Biochemist: The site is a largely helical surface where methionines and a phenylalanine sit among charged and polar side chains. How does a nanobody cover the greasy parts while satisfying their neighbours? The target is a putative pterin-4-alpha-carbinolamine dehydratase from Roseobacteraceae.

Target sequence: MTELLSRAELNTFVTPLENTGWTRTHDGHALSKTFVFADFVSAFDWMTRVARISQEMNHHPEWTNVYKTVAVTLTTHDANGLTMKDITLAQDMDKAANA

Starting nanobody: QVQLQESGGGLVQAGGSLRLSCAASGNISNIKLTGWYRQAPGKERELVASIFDSGSINYADSVKGRFTISRDNAKNTVYLQMNSLKPEDTAVYYCAAWTLYSSDGGYSRNSLMAYWGQGTQVTVSS

Folding the sequences together gives this model.
């Protein structure tokens, strides 16, 4: 199974994500961010690109789309917390949003 | 599927510098991040620095301002420049990479897999 990140790893990997709008939620077991796009089509296009990335790593976000807004929560359910999959997907979500 | 080879370790006086290299080979196109870890005798392994495929870089607080991670994509090599070395930096340094891996050749299932090098010893004398 995918291993939980240590406290030191969390501090090191999560701090840069906090600088791009991610926050620790669910008592530190998840990362959450709300993305806002120009319109619904832009939001859905981003979601489509992220869906391909998520499928490639077999790791899927909990997310809700309302019009141009996508609220995202990342966690690794099997580990009951954050793993490298969460960090990597968060990085890829930010990268795709800036492309 | 990915092989990592560290080099550049050795003995150095406190205040000195070393440059570690991590050369990656094999199926390297799907590396999402590369990191340097270290483990001193009797201690747990700790993250030192990392670099993502996006270029995002992270450092442990204990090395900020002294160590610099960088990547040469043409050589598939990640470097750790270690300046102002202290005796407490003495450890075996390991390179690690996380890659996408499809276990059955289908695009419907992928996994993020970690690969580790053999380690290189860094010894800082006072």
């Amino acid at each position: 199974m995918t291993e939980l990140l240590s406290r030191a790893e969390l501090n090191t990997f999560v701090t840069p994500l906090e600088n791009t709008g991610w926050t620790r939620t669910h008592d530190g077991h998840a990362l959450s961010k709300t993305f806002v796009f120009a319109d619904f089509v832009s939001a859905f296009d981003w979601m489509t690109r992220v869906a391909r990335i998520s499928q490639e790593m077999n790791h899927h976000p909990e997310w809700t789309n309302v019009y141009k807004t996508v609220a995202v929560t990342l966690t690794t359910h099997d580990a009951n917390g954050l793993t490298m999959k969460d960090i990597t997907l968060a990085q890829d979500m930010d990268k795709a949003a800036n492309a | 599927q990915v092989q990592l080879q560290e080099s550049g370790g050795g003995l150095v006086q406190a205040g000195g510098s070393l440059r570690l290299s991590c050369a990656a080979s094999g199926n390297i196109s799907n590396i999402k991040l590369t990191g340097w870890y270290r483990q001193a005798p009797g201690k747990e392994r700790e993250l030192v620095a990392s670099i993502f495929d996006s270029g995002s870089i992270n450092y442990a607080d204990s090395v900020k301002g002294r160590f610099t991670i960088s990547r040469d994509n043409a050589k598939n090599t990640v470097y750790l420049q270690m300046n102002s070395l202290k005796p407490e930096d003495t450890a075996v340094y390991y390179c690690a990479a996380w890659t996408l891996y499809s276990s059955d050749g289908g695009y419907s299932r992928n996994s993020l897999m970690a690969y580790w090098g053999q380690g290189t010893q860094v010894t800082v004398s006072s």

Structural biologist: All the structures and binding effects here come from computation, not measurement. Numbering runs sequentially along each chain, with no antibody scheme. Each design mutates the baseline, the best binder so far.

Biochemist: Is M113K, in CDR3, predicted to bind more strongly?

Structural biologist: No, it appears to bind more weakly. M113 has no lasting contact with the target, yet lysine leaves the binding pose uncertain. The contacts don't explain why.

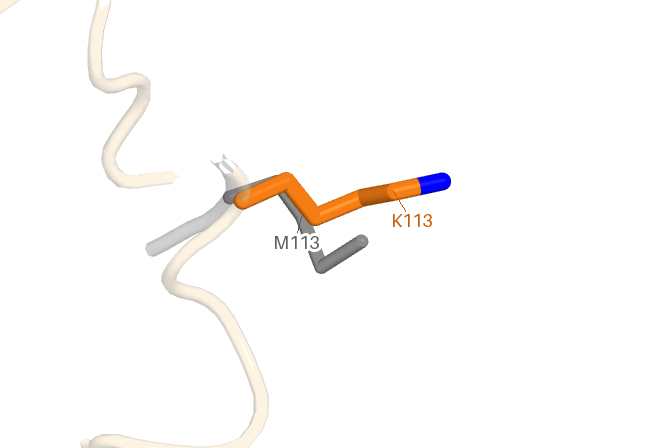
M113K on the earlier pose, with the old side chain gray and the new one orange; target residues, blue in these close-ups, are too distant to appear. Only one of the repeated predictions is pictured each time, with dashes for its possible hydrogen bonds; the description keeps to bonds found in a majority of the models.

Biochemist: Is S54T, in CDR2, a stronger binder than the baseline?

Structural biologist: Yes, it is predicted to be far stronger. Serine only grazes the target's Q91 and K95, whereas threonine packs against both and hydrogen-bonds to Q91. Its extra methyl probably fills space and helps orient the hydroxyl. S54T joins the baseline.

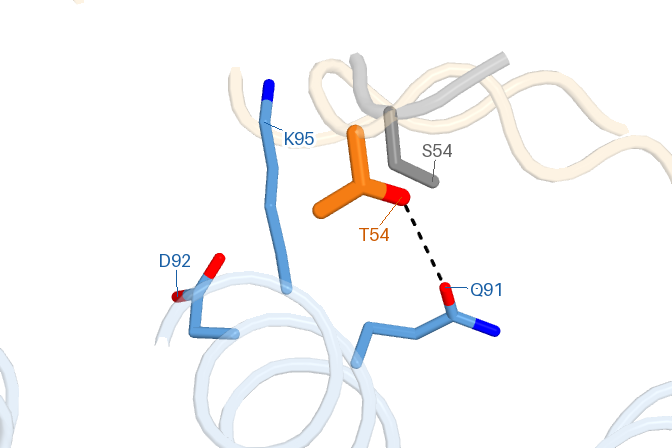
S54T beside target Q91, D92 and K95.

Biochemist: Could N110R, in CDR3, weaken the interaction?

Structural biologist: Yes, it likely weakens it greatly. Asparagine hydrogen-bonds to the backbone of target Q55 and rests against E56. Arginine keeps only the packing, with no salt bridge to E56. Losing the hydrogen bond may matter in this version of the loop.

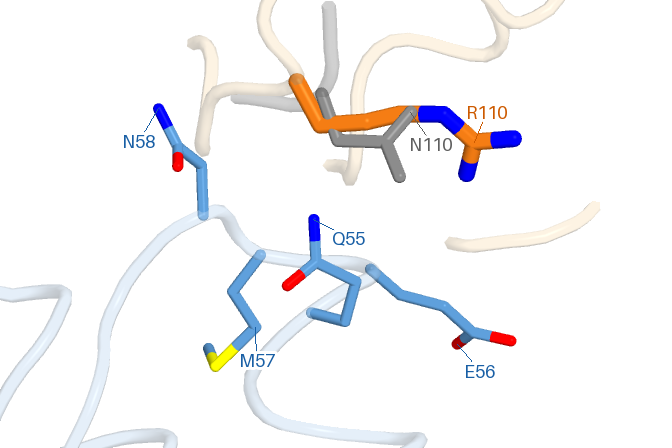
N110R beside target Q55, E56, M57 and N58.

Biochemist: Does the binder's N58L, in CDR2, help, hurt or do neither?

Structural biologist: It is predicted to hurt badly. Asparagine lies against target T12, while leucine yields no reliable pose. Its shape may be a poor fit beside that helix.

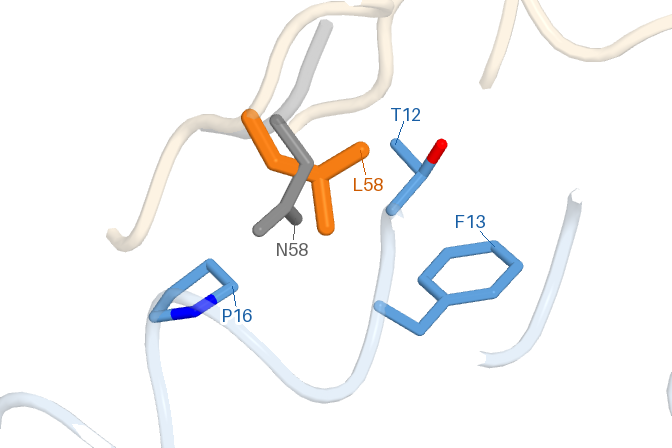
Binder N58L beside target T12, F13 and P16.

Biochemist: How would binding shift with L112E in CDR3?

Structural biologist: It would likely weaken sharply. Leucine packs against target M84 and K85, and with glutamate the pose becomes uncertain. Despite the nearby lysine, this spot seems to favor hydrocarbon, and burying a carboxylate is costly.

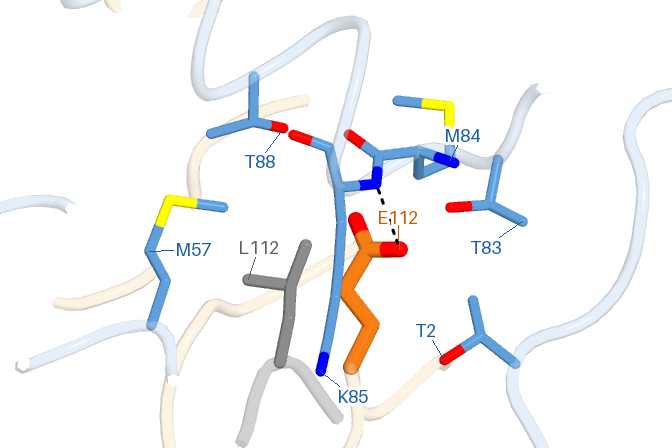
L112E among target T2, M57, T83, M84, K85 and T88.

Biochemist: Does the binder's N58H give better affinity than the baseline?

Structural biologist: No, predicted affinity is much poorer. Histidine trades target T12 for packing on F13 and P16 and a hydrogen bond to Q91, while binder L33 loses F13. The ring may gain its contacts by disturbing the surrounding fit.

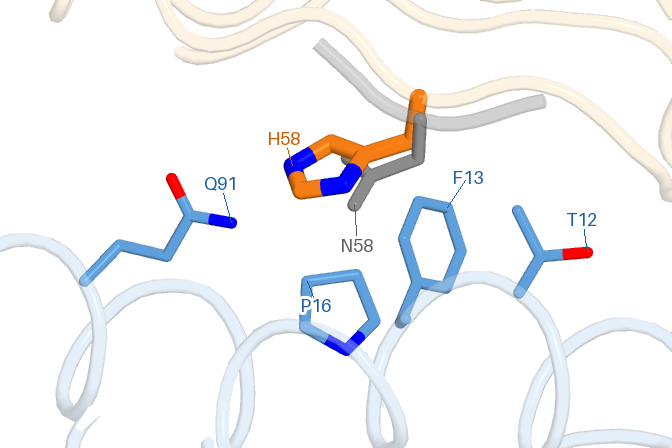
Binder N58H beside target T12, F13, P16 and Q91.

Biochemist: Is S50W, in CDR2, predicted to bind more strongly?

Structural biologist: No, it appears to bind far more weakly. Serine sits against target F13. Tryptophan touches T12 as well, and binder N110 gains a backbone hydrogen bond to target K85. Those gains don't explain the decline, though the large ring may crowd the interface.

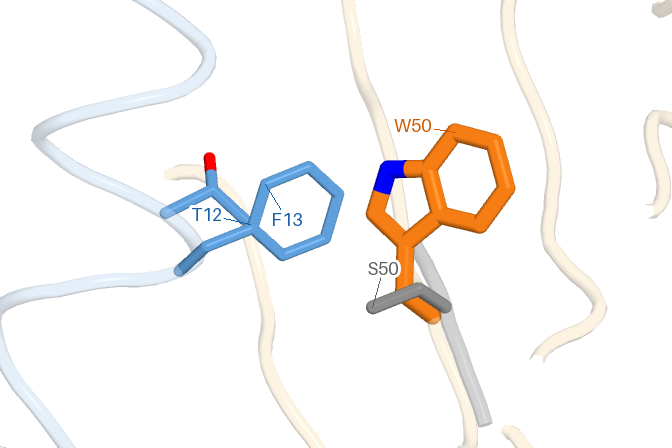
S50W beside target T12 and F13.

Biochemist: Is D53S, in CDR2, a stronger binder than the baseline?

Structural biologist: No, it is modelled as weaker. Aspartate lies near the like charge of target D92, and serine makes no persistent contact. Removing that repulsion ought to help, so the aspartate may have another role, perhaps in shaping the loop.

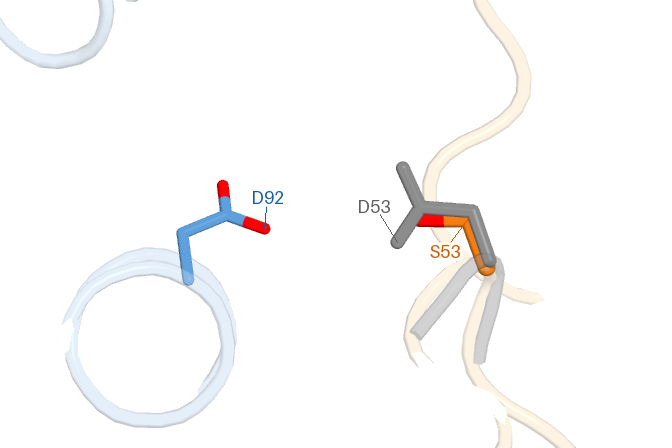
D53S beside target D92.

Biochemist: Could S111P, in CDR3, weaken the interaction?

Structural biologist: Yes, probably by a lot. Serine only brushes target E56, M57 and K85, but proline leaves no dependable pose. Its ring restricts the backbone and removes an amide hydrogen, which may distort the loop.

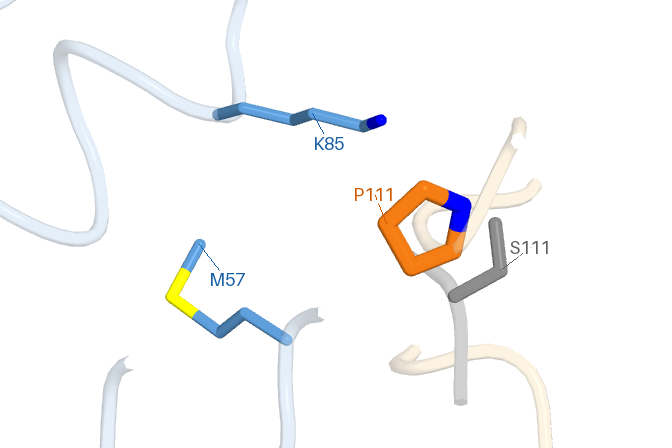
S111P beside target M57 and K85.

Biochemist: How do you rate Y59K/L112D, in CDR2 and CDR3?

Structural biologist: The pair is predicted to hurt severely. Y59 skims target T12 and L112 packs on M84 and K85, but the double mutant cannot be placed with confidence. An acid at 112 echoes L112E, although this design cannot separate the two mutations.

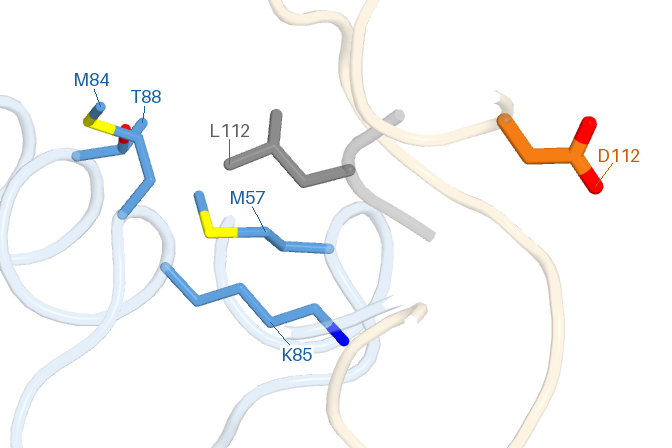
L112D on the earlier pose, beside target M57, M84, K85 and T88.

Biochemist: How would binding shift if the binder took on N58V?

Structural biologist: It would probably strengthen. Valine keeps target T12 and adds F13 and P16, although binder L47 loses target E9. Given leucine and histidine, I infer that this patch suits a compact, beta-branched hydrophobe. N58V joins the baseline.

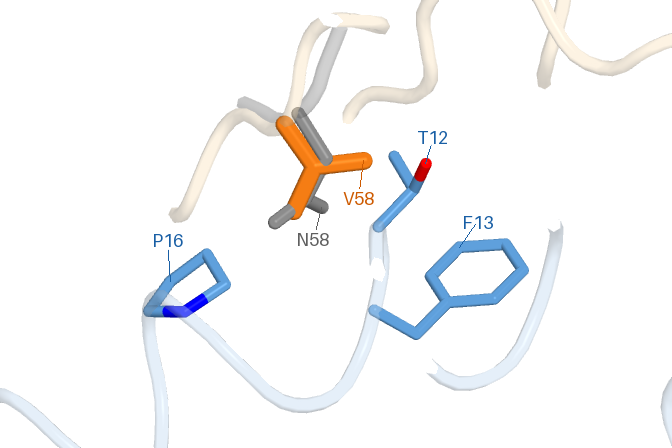
Binder N58V beside target T12, F13 and P16.

Biochemist: Does N30R/S111G, in CDR1 and CDR3, give better affinity?

Structural biologist: Yes, predicted affinity is better. Neither original residue has a steady contact in this baseline. Arginine forms a salt bridge with target E56, while glycine lightly touches E56, M57, N58 and K85. Binder Y107 now packs on target Q55, S108 makes a backbone hydrogen bond to target N58, and N110 bonds to the Q55 backbone. Charge pairing and a more pliable loop could both contribute, so neither mutation gets sole credit. Both are carried forward.

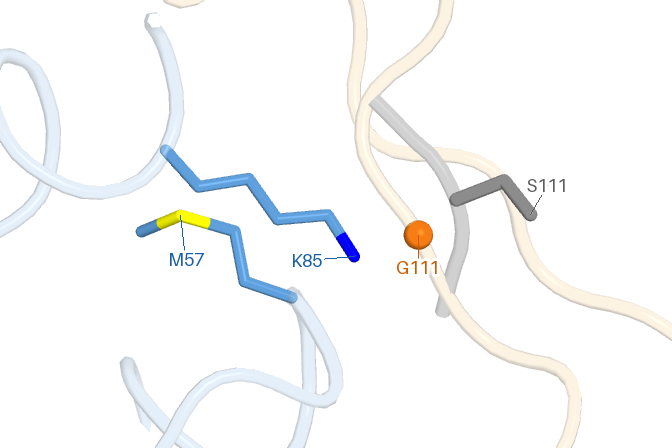
S111G beside target M57 and K85.

Biochemist: Is Y107D, in CDR3, predicted to bind more strongly?

Structural biologist: No, it appears comparable. Tyrosine's packing on target Q55 disappears and aspartate puts nothing in its place, so that contact seems dispensable. The baseline stays.

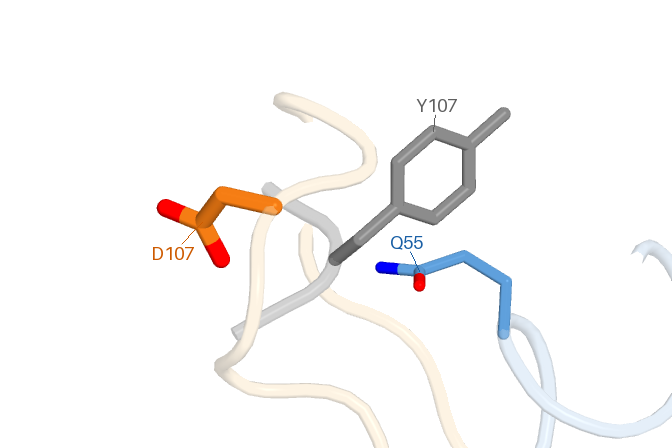
Y107D beside target Q55.

Biochemist: Is S56T, in CDR2, a stronger binder than the baseline?

Structural biologist: No, it is predicted to be equivalent. Both hydroxyl-bearing residues hydrogen-bond to target Q91. Threonine adds packing on P16 and Q91 to no evident benefit, so serine stays.

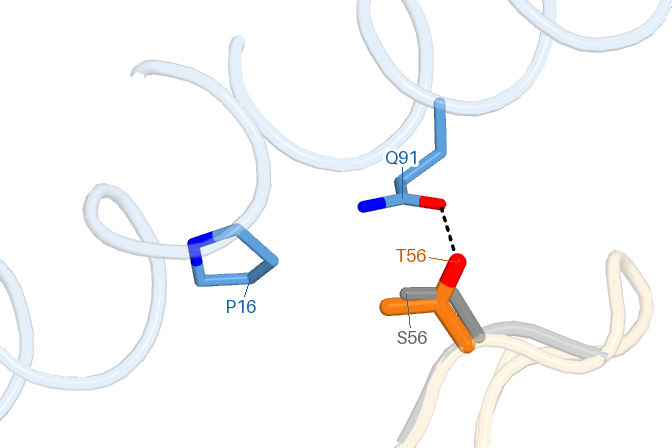
S56T beside target P16 and Q91.

Biochemist: Could G111Y, in CDR3, weaken the interaction?

Structural biologist: Yes, it likely does. Of glycine's light contacts, tyrosine keeps only target M57. Binder Y107, S108 and N110 also lose their recently gained contacts with target Q55 and N58. Together with proline, this suggests the loop needs something small and flexible here.

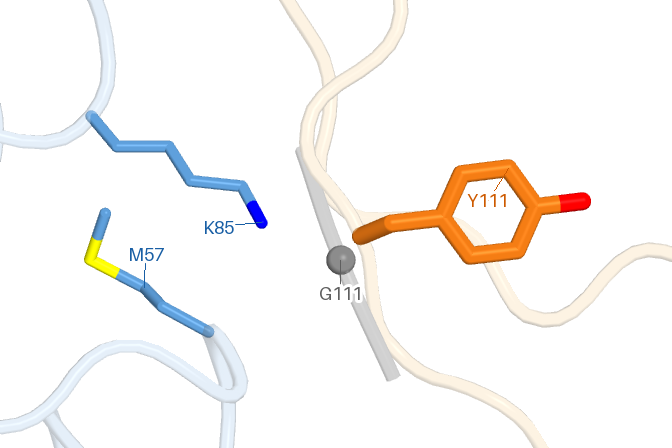
G111Y beside target M57 and K85.

Biochemist: How do you rate N110R on the present baseline?

Structural biologist: It is predicted to be neutral. Arginine packs on target Q55 and E56 but gives up the hydrogen bond to Q55's backbone, and binder Y107 and S108 lose their contacts. The same mutation looked very damaging earlier, so its cost depends on context, perhaps because R30 or G111 now compensates. Asparagine stays.

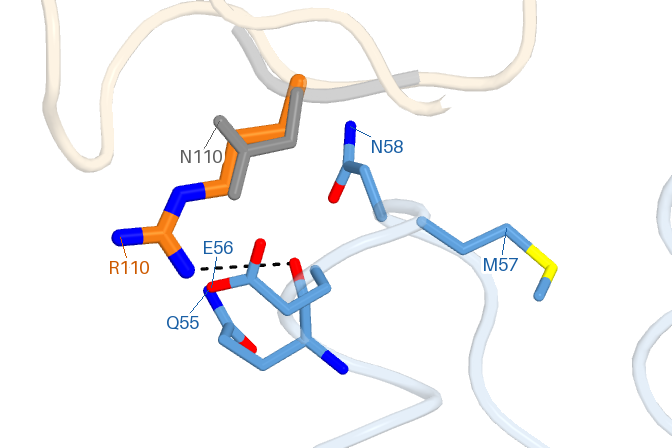
N110R beside target Q55, E56, M57 and N58.

Biochemist: How would binding shift with N110S?

Structural biologist: It would probably not shift. Serine replaces asparagine's hydrogen bond and packing with glancing contacts along target Q55 to N58, and binder Y107 and S108 again let go. This baseline seems to tolerate both long and short polar residues here, and it remains unchanged.

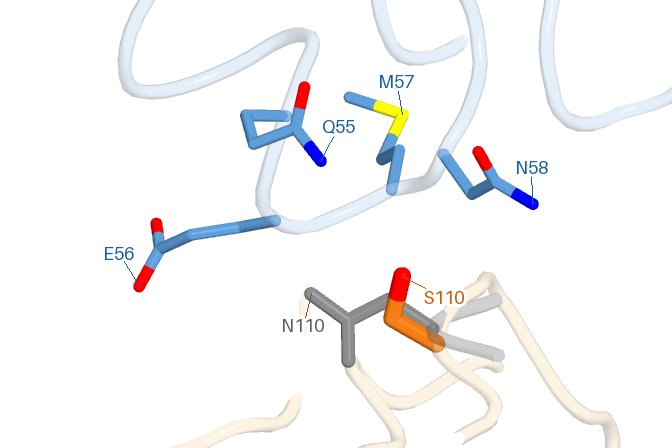
N110S beside target Q55, E56, M57 and N58.

Biochemist: Does G106P, in CDR3, give better affinity?

Structural biologist: No, predicted affinity is about equal. Neither residue engages the target. Binder N110 gains packing on target N58, while Y107 and S108 lose their contacts, so this stretch can apparently rearrange at little cost. We keep glycine.

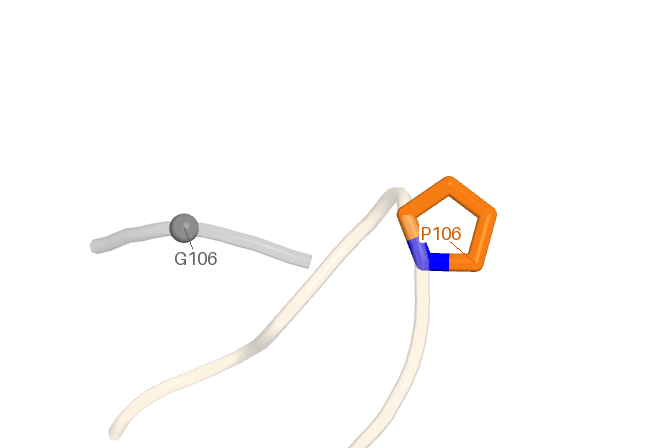
G106P with the old binder laid onto the new pose, and no target residue near enough to draw.

Biochemist: Is L33V, in CDR1, predicted to bind more strongly?

Structural biologist: No, it appears comparable. Leucine reaches both target F13 and M84, and the shorter valine only M84. Other binder residues may cover F13 well enough. Leucine stays.

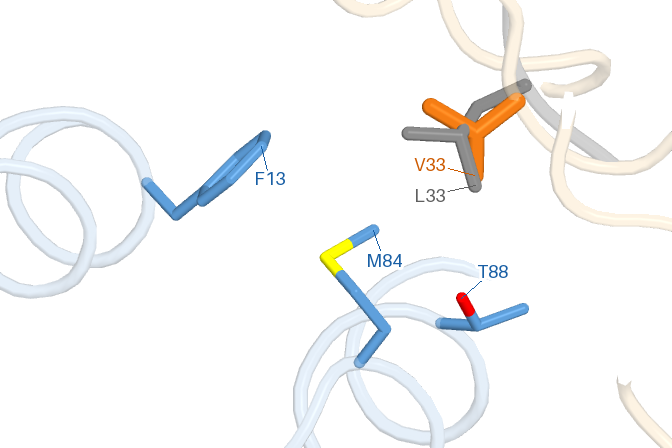
L33V beside target F13, M84 and T88.

Biochemist: Which design comes out best overall?

Structural biologist: N30R/S54T/N58V/S111G, which has a confidently modelled interface and is predicted to bind far better than the start.

Final sequence: QVQLQESGGGLVQAGGSLRLSCAASGNISRIKLTGWYRQAPGKERELVASIFDTGSIVYADSVKGRFTISRDNAKNTVYLQMNSLKPEDTAVYYCAAWTLYSSDGGYSRNGLMAYWGQGTQVTVSS

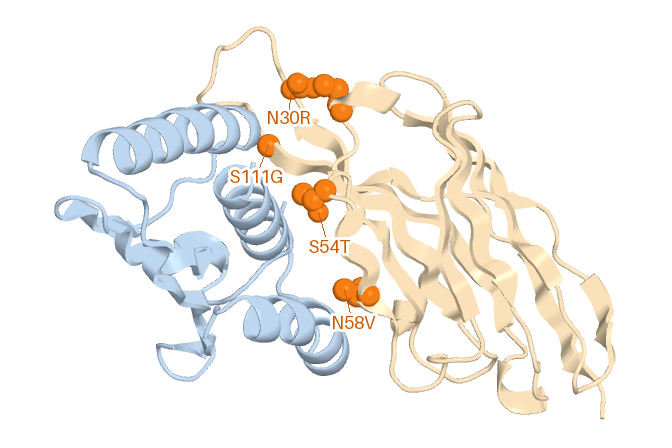
The final complex, with the target pale blue, the binder pale orange and the mutated side chains as orange spheres.

Biochemist: So what does this target want from a binder?

Structural biologist: The predictions favor close-fitting cover for its hydrophobic patches. Binder L33, L47, S50, F52 and V58 surround target F13, with a small residue preferred at 50 and valine at 58. Binder L33, W98 and L112 cover target M84, and L100 lies against E56 and M57.

For the polar surface, they favor threonine at 54, which shares target Q91 with the hydroxyl of S56. Binder K32 and R30 pair with target D92 and E56 respectively, and Y37 hydrogen-bonds to target E9. R30 is supported only together with G111, and K32, Y37, L47, F52, W98 and L100 are never varied, so their roles rest on contacts alone.

The predictions argue against acids at 112, lysine at 113, tryptophan at 50, leucine or histidine at 58, proline or tyrosine at 111, and exchanging D53 for serine. Positions 106, 107 and 110 look forgiving in the final design. Throughout, they favor side chains that fit the available space, since added contacts alone often bring no gain.